Scientist: The target is the type III effector Maj, possibly just one domain of it: MAAIEKQYLYTPKAFSCGKVASPADKNQGSAKLFSFAKLNKLSKDTTLQCFGRYYREDVLKNPSGADHGNIRNFMEFGWDGVSFPDGLALKEK

The starting antibody Fv, with heavy (H:) and light (L:) chains each numbered sequentially, is: VH: EVQLVESGGGLVQPKGSLKLSCAASGFTFSDDGMNWVRQAPGKGLEWVARIRMKALGYVTYYADSVKDRFTISRDDSQSMLYLQMNNLKTEDTAMYYCVRVSRSYWGQGTSVTVSS VL: DIQMTQSPASLSASVGETVTITCRASGNVYNLLAWFQQKQGKSPQLLVYNIYNLADGVPSRFSGSGSGTQYSLKINSLQPEDFGSYYCQHRDPSSLTFGGGTKLEIK

Predicted complex (target, then binder):
């Protein structure tokens, strides 16, 4: 996260991931991570790994959980389920 | 490059059985869901079955038209998707496609004909 | 389950014309709406995902639009290679649902 903030300008952006719609004032950690991964052309698996312990522990160890809806929907739908109608939340400095 | 190659189609009599295979390559197979979709001659596309990835518990879903007759399964160690078709009917005659959830990549299909 | 009603079932148009194919959903599709092209004798190929997004390599003359229960695929400046069938699709964790298809014939 600190390295991202050094290299990118963040602007709050609405986005959707599968069945989860996030306005520009919600879930912006996911907006940043999806934007970073998109700009760097990361695969689905690499992008999931970037969520770190939120993916490995909170989601994988609780497969029936309702938390982290963007991670859970990204697992289900992949990149074809991610949309930024007003552009990505990150822009390279 | 992503490749999906279906096989195992052919001619079979009504009430017979057939097992379709799909060999996947060019992506991490275990990290994606998979579908079977069919197309009867001259007709539109019809979803048949889905199996979720390992991290989502390998949960399976079926169209009502094939429920209790067809079984979708996968072998992640060999990157293989399967469709076991039992009690086949003439209306099961179609081209069967293996379809990856991400980017909706489709194989070339394998043809199944159910006829006496 | 969501039903997808696609229209028209067939369409004839000349090269250079603009055509629009529509798809009506019986319920909420959550932006999980895609369009596919199938040329005769070939497997379907993704054109548009998440209502608006062109798949890689798809010409900019294709565009998706819509909201609520009404969705459209627009083809500007129709080319000879656009001949074939088109399908809308809704994705859900438990199923896929396709529209009935539109056969596009080029005069």
């Amino acid at each position: 996260m600190a390295a991202i903030e050094k290299q990118y300008l963040y602007t709050p952006k609405a986005f959707s991931c599968g069945k989860v719609a996030s306005p520009a004032d919600k879930n912006q950690g996911s907006a940043k991570l999806f934007s970073f991964a998109k700009l760097n052309k990361l695969s689905k698996d690499t992008t999931l790994q970037c969520f770190g312990r939120y993916y490995r522990e909170d989601v994988l160890k609780n497969p029936s959980g309702a938390d982290h809806g963007n991670i859970r929907n990204f697992m289900e739908f992949g990149w074809d389920g991610v949309s930024f109608p007003d552009g990505l939340a990150l822009k390279e400095k | 490059e992503v490749q999906l190659v279906e096989s195992g189609g052919g001619l079979v009599q009504p009430k017979g059985s057939l097992k379709l295979s799909c060999a996947a390559s060019g992506f991490t197979f275990s990290d994606d869901g998979m579908n079977w979709v069919r197309q009867a001659p001259g007709k539109g596309l019809e979803w048949v079955a889905r199996i979720r990835m390992k991290a989502l518990g390998y949960v399976t879903y079926y169209a009502d038209s094939v429920k209790d007759r067809f079984t979708i399964s996968r072998d992640d160690s060999q990157s293989m998707l399967y469709l076991q078709m039992n009690n086949l009917k003439t209306e099961d005659t179609a081209m069967y496609y293996c379809v990856r959830v991400s980017r909706s990549y489709w194989g070339q299909g394998t043809s199944v004909t159910v006829s006496s | 389950d969501i039903q997808m009603t696609q229209s028209p079932a067939s369409l004839s148009a000349s090269v250079g014309e603009t055509v629009t194919i529509t798809c009506r959903a019986s319920g909420n599709v959550y932006n999980l709406l895609a369009w596919f092209q199938q040329k005769q004798g070939k497997s379907p190929q993704l054109l548009v995902y998440n209502i608006y997004n062109l798949a890689d390599g798809v010409p900019s003359r294709f565009s998706g639009s819509g909201s609520g229960t009404q969705y459209s695929l627009k083809i500007n400046s129709l080319q000879p290679e656009d001949f074939g069938s088109y399908y809308c699709q809704h994705r859900d964790p438990s199923s896929l649902t396709f529209g009935g298809g539109t056969k596009l014939e080029i005069k």

Colleague: Every structure and every change in binding here comes from computation, not measurement.

Scientist: The first step is H:D32G+H:R52Y, in CDR-H1 and CDR-H2. The starting design has no reliable pose, so neither old residue has contacts to go on. Is the pair predicted to bind the target better?

Colleague: No, it is predicted to bind worse, and the start remains the incumbent. The variant has no reliable pose either. Two charges disappear together, and I can't say which loss matters.

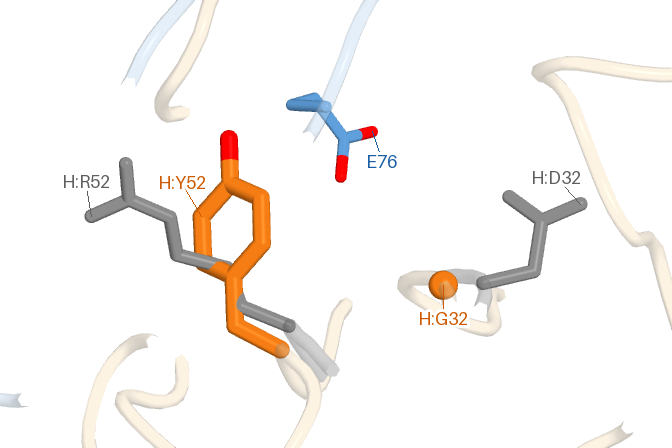
H:D32G+H:R52Y near target E76, with the old binder laid onto the new pose, old side chains in gray, new ones in orange and target residues in blue. Only one of the repeated predictions is pictured each time, with dashes for its possible hydrogen bonds; only those that persist from model to model count as bonds in the text.

Scientist: Next is H:M53I+H:L56F, both in CDR-H2, with their contacts also unknown. Verdict?

Colleague: Neutral, as predicted, so the incumbent stays. Both positions remain hydrophobic, which may make the swaps tolerable, but the placement on the target is still uncertain.

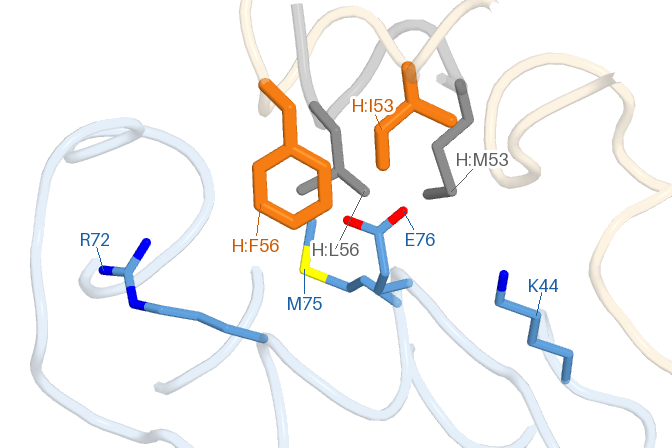
H:M53I+H:L56F with target K44, R72, M75 and E76.

Scientist: Please tell me whether H:M53L alone, replacing that same unplaced methionine, improves the modelled affinity.

Colleague: No, modelled affinity drops, and we keep the methionine. Leucine is similar in size but branched and less flexible. That could matter, though there is no dependable pose to show it.

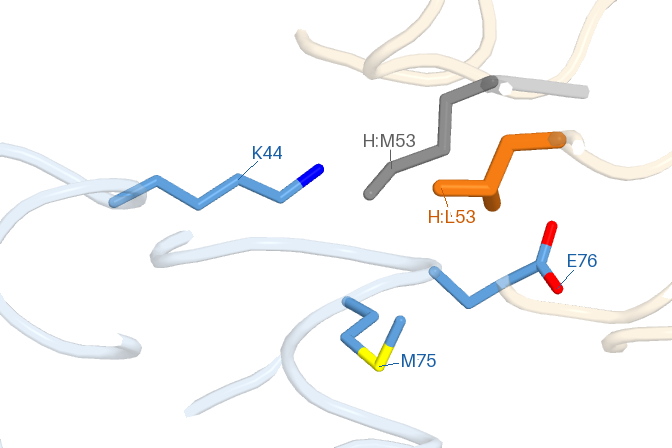
H:M53L with target K44, M75 and E76.

Scientist: L:D92S changes a CDR-L3 aspartate with no established partner. Does this variant lose predicted affinity?

Colleague: Yes, affinity is predicted to fall, so the aspartate stays. Its negative charge may be useful, but this variant doesn't settle on the target well enough to tell.

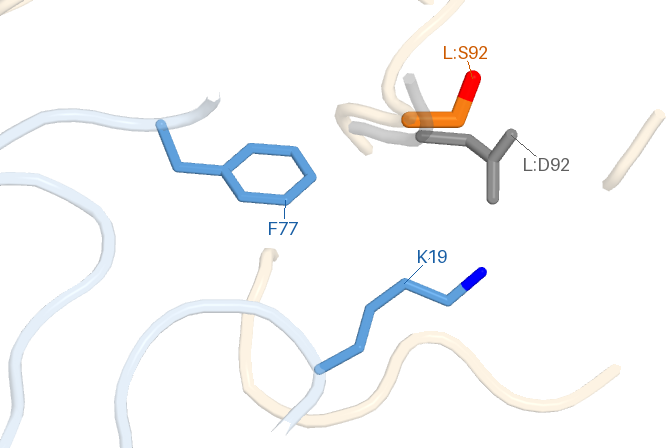
L:D92S with target K19 and F77.

Scientist: L:Y30P replaces a CDR-L1 tyrosine whose contacts are unresolved. Which way does it shift the computed affinity?

Colleague: Downward, and the incumbent holds. The pose is still unclear. Proline removes an aromatic ring and constrains the backbone, and either could be costly.

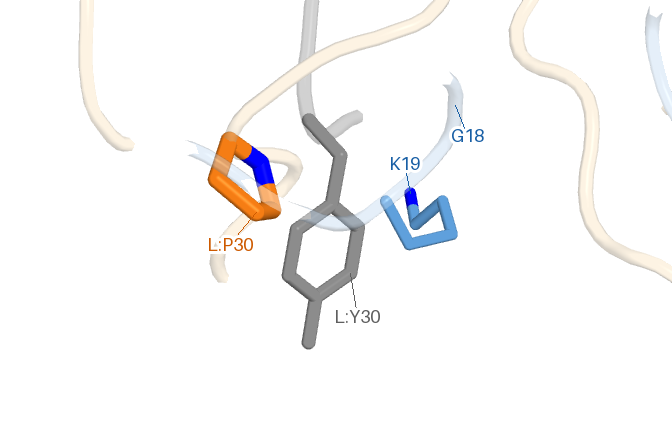
L:Y30P with target G18 and K19.

Scientist: Back to H:M53, still without a known partner. Might H:M53F be expected to bind more poorly?

Colleague: Yes, poorer binding is expected, and there are no trustworthy contacts to explain it. Leucine and phenylalanine both fall short here, so hydrophobicity alone seems insufficient. The start is still the incumbent.

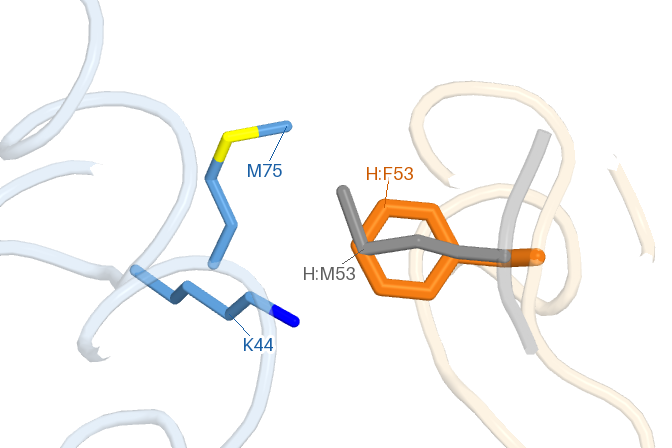
H:M53F with target K44 and M75.

Scientist: H:D31N turns a CDR-H1 aspartate, also unplaced, into its neutral amide. Does the prediction have it binding better?

Colleague: Yes, predicted binding goes up, and this becomes the incumbent. There is now a credible pose, with H:N31 hydrogen-bonding to target D45 and, through its own backbone, to target K44. An aspartate would probably repel D45, whereas asparagine has nearly the same shape and can donate a hydrogen bond.

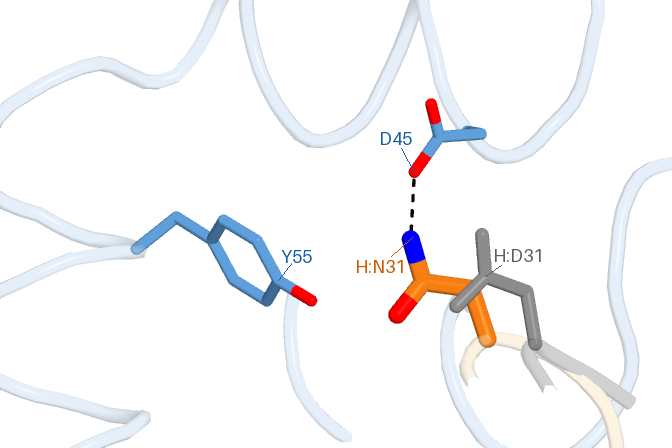
H:D31N with target D45 and Y55.

Scientist: In CDR-H3, H:R103 makes a salt bridge and a backbone hydrogen bond to target D80, but lies near the like charge of target K38. Verdict on H:R103H?

Colleague: Neutral in the prediction, so it isn't kept. Histidine retains the backbone bond and replaces the salt bridge with a hydrogen bond to D80. Elsewhere, L:R91 loses its bond to the backbone of target F77. Relief from repulsion by K38 may offset those losses.

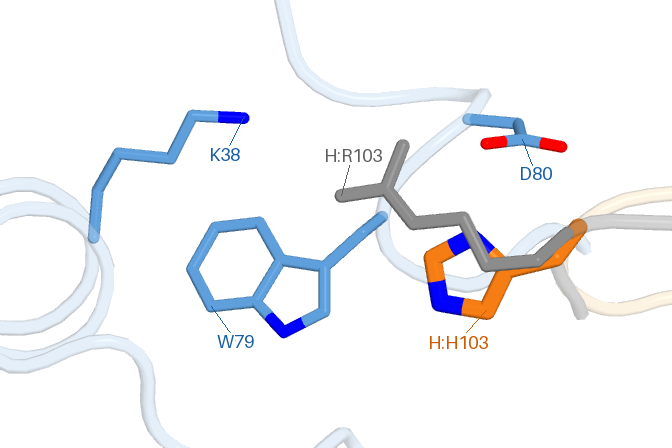
H:R103H with target K38, W79 and D80.

Scientist: L:Y30 rests against target K19. L:N50, in CDR-L2, lies on target G81 and hydrogen-bonds to the backbone of D80 and V82. Tell me whether L:Y30F+L:N50G improves predicted affinity.

Colleague: No, predicted affinity is steady and the incumbent stands. Phenylalanine still rests on K19, suggesting the hydroxyl is dispensable, while glycine only grazes target D80 and S83. L:R91 loses bonds to the target backbone, but the heavy chain gains contacts with target E76, W79 and D80, which may compensate.

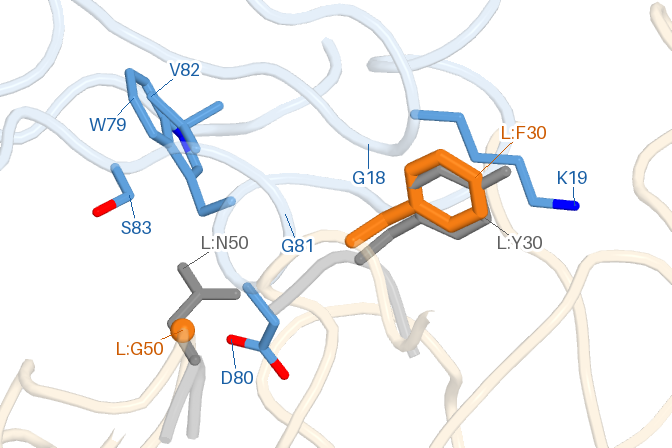
L:Y30F+L:N50G with target G18, K19 and the stretch from W79 to S83.

Scientist: H:A55, in CDR-H2, just brushes target L60, P63 and M75. Does H:A55G lose affinity in the model?

Colleague: No, it gains modelled affinity and takes over as incumbent. Glycine brushes the same residues, so contacts don't explain the gain. Perhaps it permits a more comfortable turn in the loop, or even a methyl group is unwelcome there.

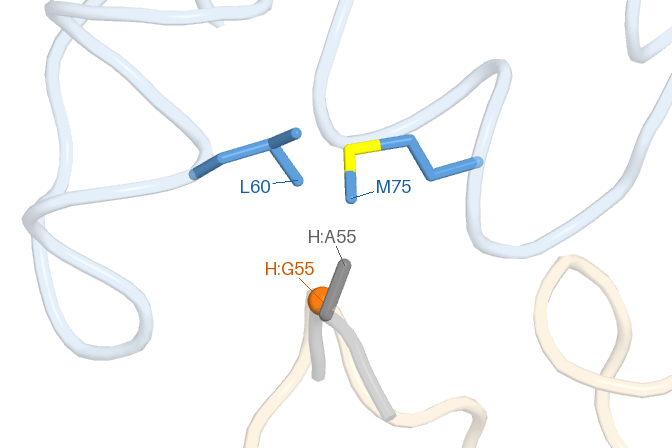
H:A55G with target L60 and M75.

Scientist: L:P93, in CDR-L3, sits against target K19, E76 and F77. Predict the direction for L:P93T.

Colleague: Neither direction; affinity is likely unchanged, and the incumbent keeps its proline. Threonine stays against E76 and F77 but lets go of K19. Apparently neither the ring nor that contact is essential.

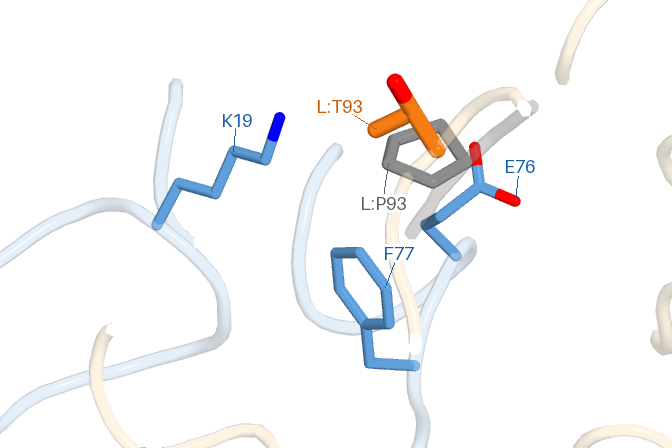
L:P93T with target K19, E76 and F77.

Scientist: In the current incumbent, H:R103 holds target D80 only through a backbone hydrogen bond. Might H:R103N be expected to bind more poorly?

Colleague: No, it should bind better, and it is carried forward. Asparagine keeps that bond and nestles against D80, while H:S102 gains a hydrogen bond to target K44. With the arginine's charge unpaired in this pose, a smaller, neutral residue probably fits more easily.

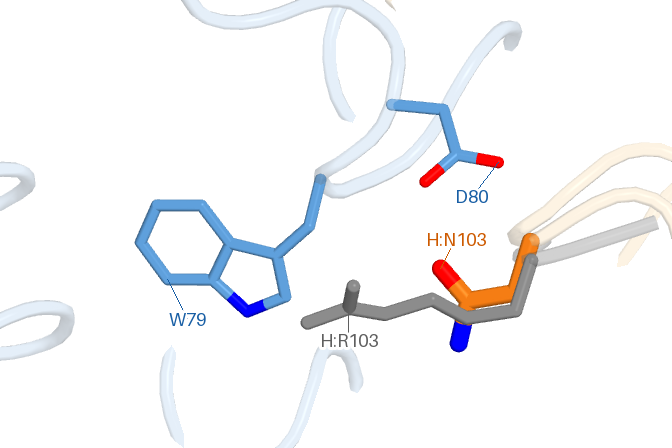
H:R103N with target W79 and D80.

Scientist: Now H:R52K+L:P93T. H:R52 forms a salt bridge with target E76, and L:P93 still touches target K19, E76 and F77. Is the pair predicted to bind better?

Colleague: Yes, predicted binding rises, and both mutations enter the incumbent. Lysine keeps the salt bridge and also lies along E76, while threonine contacts E76 and F77. L:R91 gains a salt bridge to target D80. Against that, H:R50 loses its bridge to E76, H:S102 its bond to target K44, and H:N103 its close fit against D80.

Scientist: Can either mutation take the credit?

Colleague: L:P93T alone was predicted to be neutral, which points toward the lysine, perhaps because its slimmer tip suits E76. But that was in an earlier incumbent, so the two may cooperate.

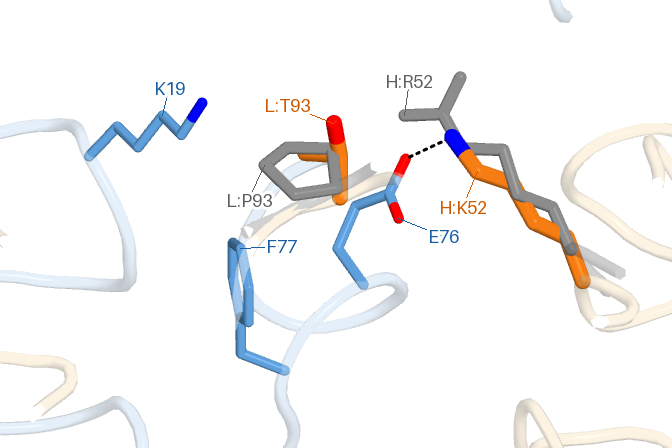
H:R52K+L:P93T with target K19, E76 and F77.

Scientist: H:N103 is left with its backbone hydrogen bond to target D80. Verdict on H:N103G?

Colleague: Predicted to be neutral, so asparagine stays. Glycine makes the same bond without a side chain. That suggests the earlier gain owed more to shedding arginine than to anything the amide does.

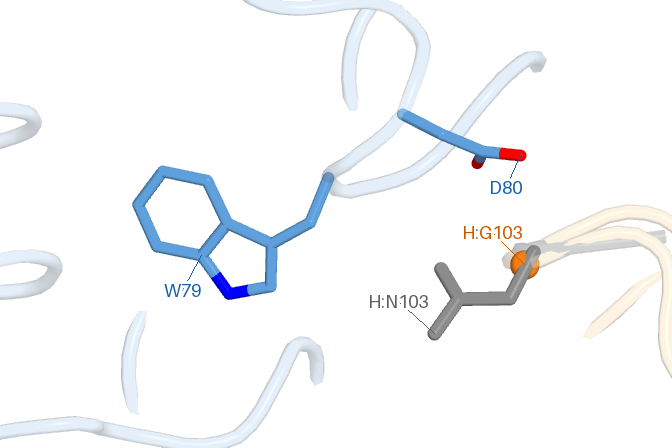
H:N103G with target W79 and D80.

Scientist: Next door, H:S102 lightly touches target K44, F77, G78 and D80, and H:N103 still has that backbone bond. Tell me whether H:S102P+H:N103V improves computed affinity.

Colleague: No, computed affinity drops sharply, and the incumbent is unchanged. Proline presses against F77 and G78, but valine hardly reaches D80 and the backbone bond is gone. So is the L:R91 salt bridge to D80, although H:R50 regains its bridge to target E76. Two conformationally restricted residues side by side may distort CDR-H3, but I can't divide the blame.

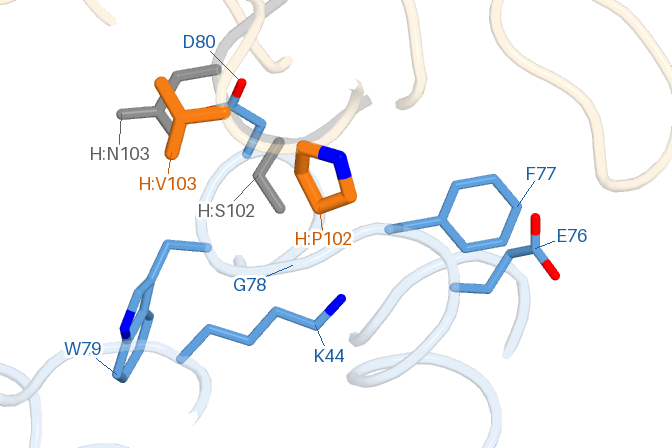
H:S102P+H:N103V with target K44 and the stretch from E76 to D80.

Scientist: H:S102D+L:Y49L changes that same lightly engaged serine and a framework tyrosine that leans on target D80. Does this variant lose predicted affinity?

Colleague: Yes, a loss is predicted, so neither is kept. Leucine still leans on D80. The aspartate contacts target G78 and W79 and hydrogen-bonds to the backbone of W79 and D80, but brings its negative charge close to D80's. H:K52 and L:N50 also lose some packing. Repulsion is a plausible cause, though losing the tyrosine ring could contribute.

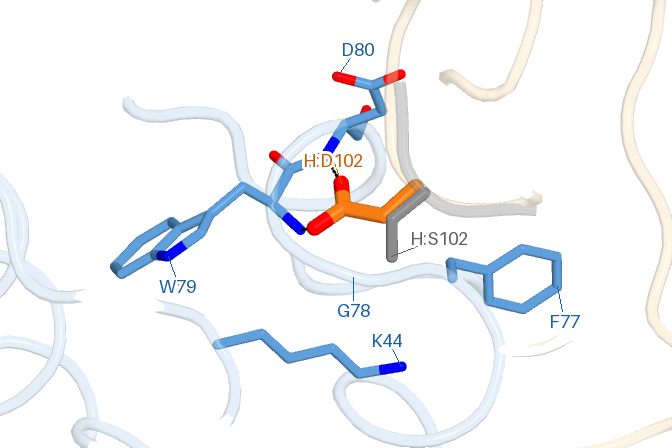
H:S102D with target K44 and the stretch from F77 to D80.

Scientist: H:G55 is in faint contact with target L60, P63 and M75. L:N50 lies on target G81 and hydrogen-bonds to the backbone of V82. Predict the direction for H:G55R+L:N50I.

Colleague: Downward; affinity likely drops, and the incumbent stays. Arginine hydrogen-bonds to target Y55 and meets L60. Isoleucine spreads over target D80 through S83 but cannot make the bond to V82. Other contacts shift too, with L:N31 losing its bond to target S16. Either giving up the glycine or covering polar backbone with a nonpolar side chain could be responsible.

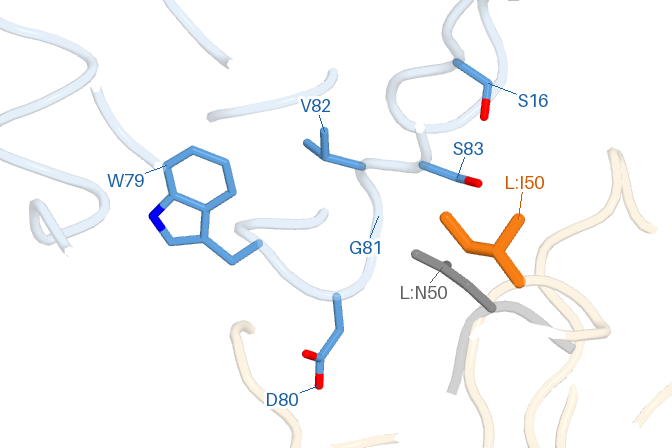
L:N50I with target S16 and the stretch from W79 to S83.

Scientist: H:G55L changes only that glycine, with its faint contacts to target L60, P63 and M75. Might it be expected to bind more poorly?

Colleague: Yes, much poorer binding is expected, and glycine stays. Leucine does fit against all three, but H:L56 loses its contact with M75, and H:K52 no longer lies along target E76. A side chain here seems to disturb CDR-H2, which also fits glycine outdoing alanine and the predicted drop with the arginine variant.

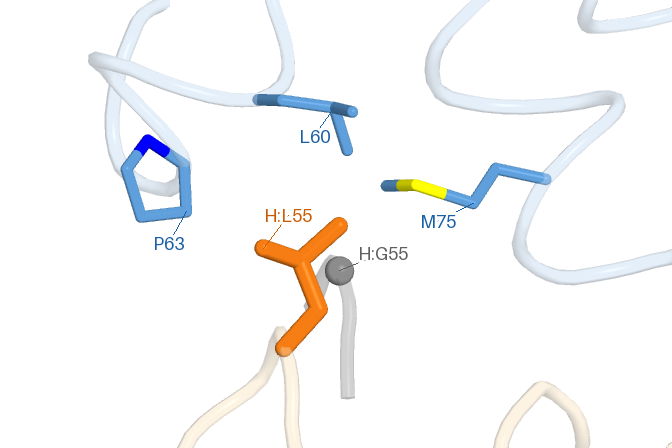
H:G55L with target L60, P63 and M75.

Scientist: Which design comes out best overall?

Colleague: The incumbent carrying H:D31N+H:R52K+H:A55G+H:R103N+L:P93T. It is predicted to bind far better than the start, although its modelled interface is only moderately certain. Its sequence is: VH: EVQLVESGGGLVQPKGSLKLSCAASGFTFSNDGMNWVRQAPGKGLEWVARIKMKGLGYVTYYADSVKDRFTISRDDSQSMLYLQMNNLKTEDTAMYYCVRVSNSYWGQGTSVTVSS VL: DIQMTQSPASLSASVGETVTITCRASGNVYNLLAWFQQKQGKSPQLLVYNIYNLADGVPSRFSGSGSGTQYSLKINSLQPEDFGSYYCQHRDTSSLTFGGGTKLEIK

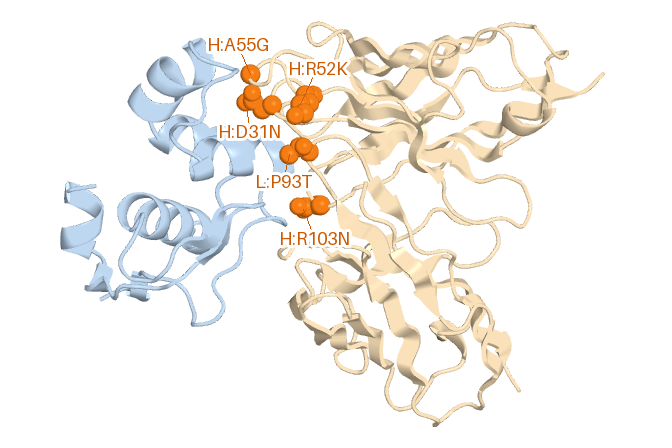
The whole final complex, with the target in pale blue, the binder in pale orange and side chains that differ from the start as orange spheres.

Scientist: So what does this target want from a binder?

Colleague: The predictions favor matching its charges locally. At the helical K44 and D45, that means a neutral hydrogen-bond donor at H:31 and an acid at H:32 to pair with K44. Target E76 takes a positive partner at H:52, lysine in the best design, while H:M53 and H:L56 supply hydrophobic contact with target M75.

Both chains meet the target loop around D80. The predictions favor a small, neutral residue at H:103 that keeps its backbone bond to D80, and serine at H:102. L:R91 pairs with D80 and bonds to the target backbone, though it was never varied, and L:Y49 and L:N50 lie alongside. Target K19 is met by an aromatic ring at L:30 and an acid at L:92, and F77 by L:L32, L:R91 and L:T93.

Scientist: And what should a design avoid?

Colleague: The predictions disfavor acids beside target D45 and probably D80, any of the tested side chains in place of H:G55, and leucine or phenylalanine at H:53. They also disfavor proline at L:30 and the proline-valine pair in CDR-H3. Extra contact alone is a poor guide here: the predictions favor loops that keep their polar bonds to the target over bulkier residues that touch more of it.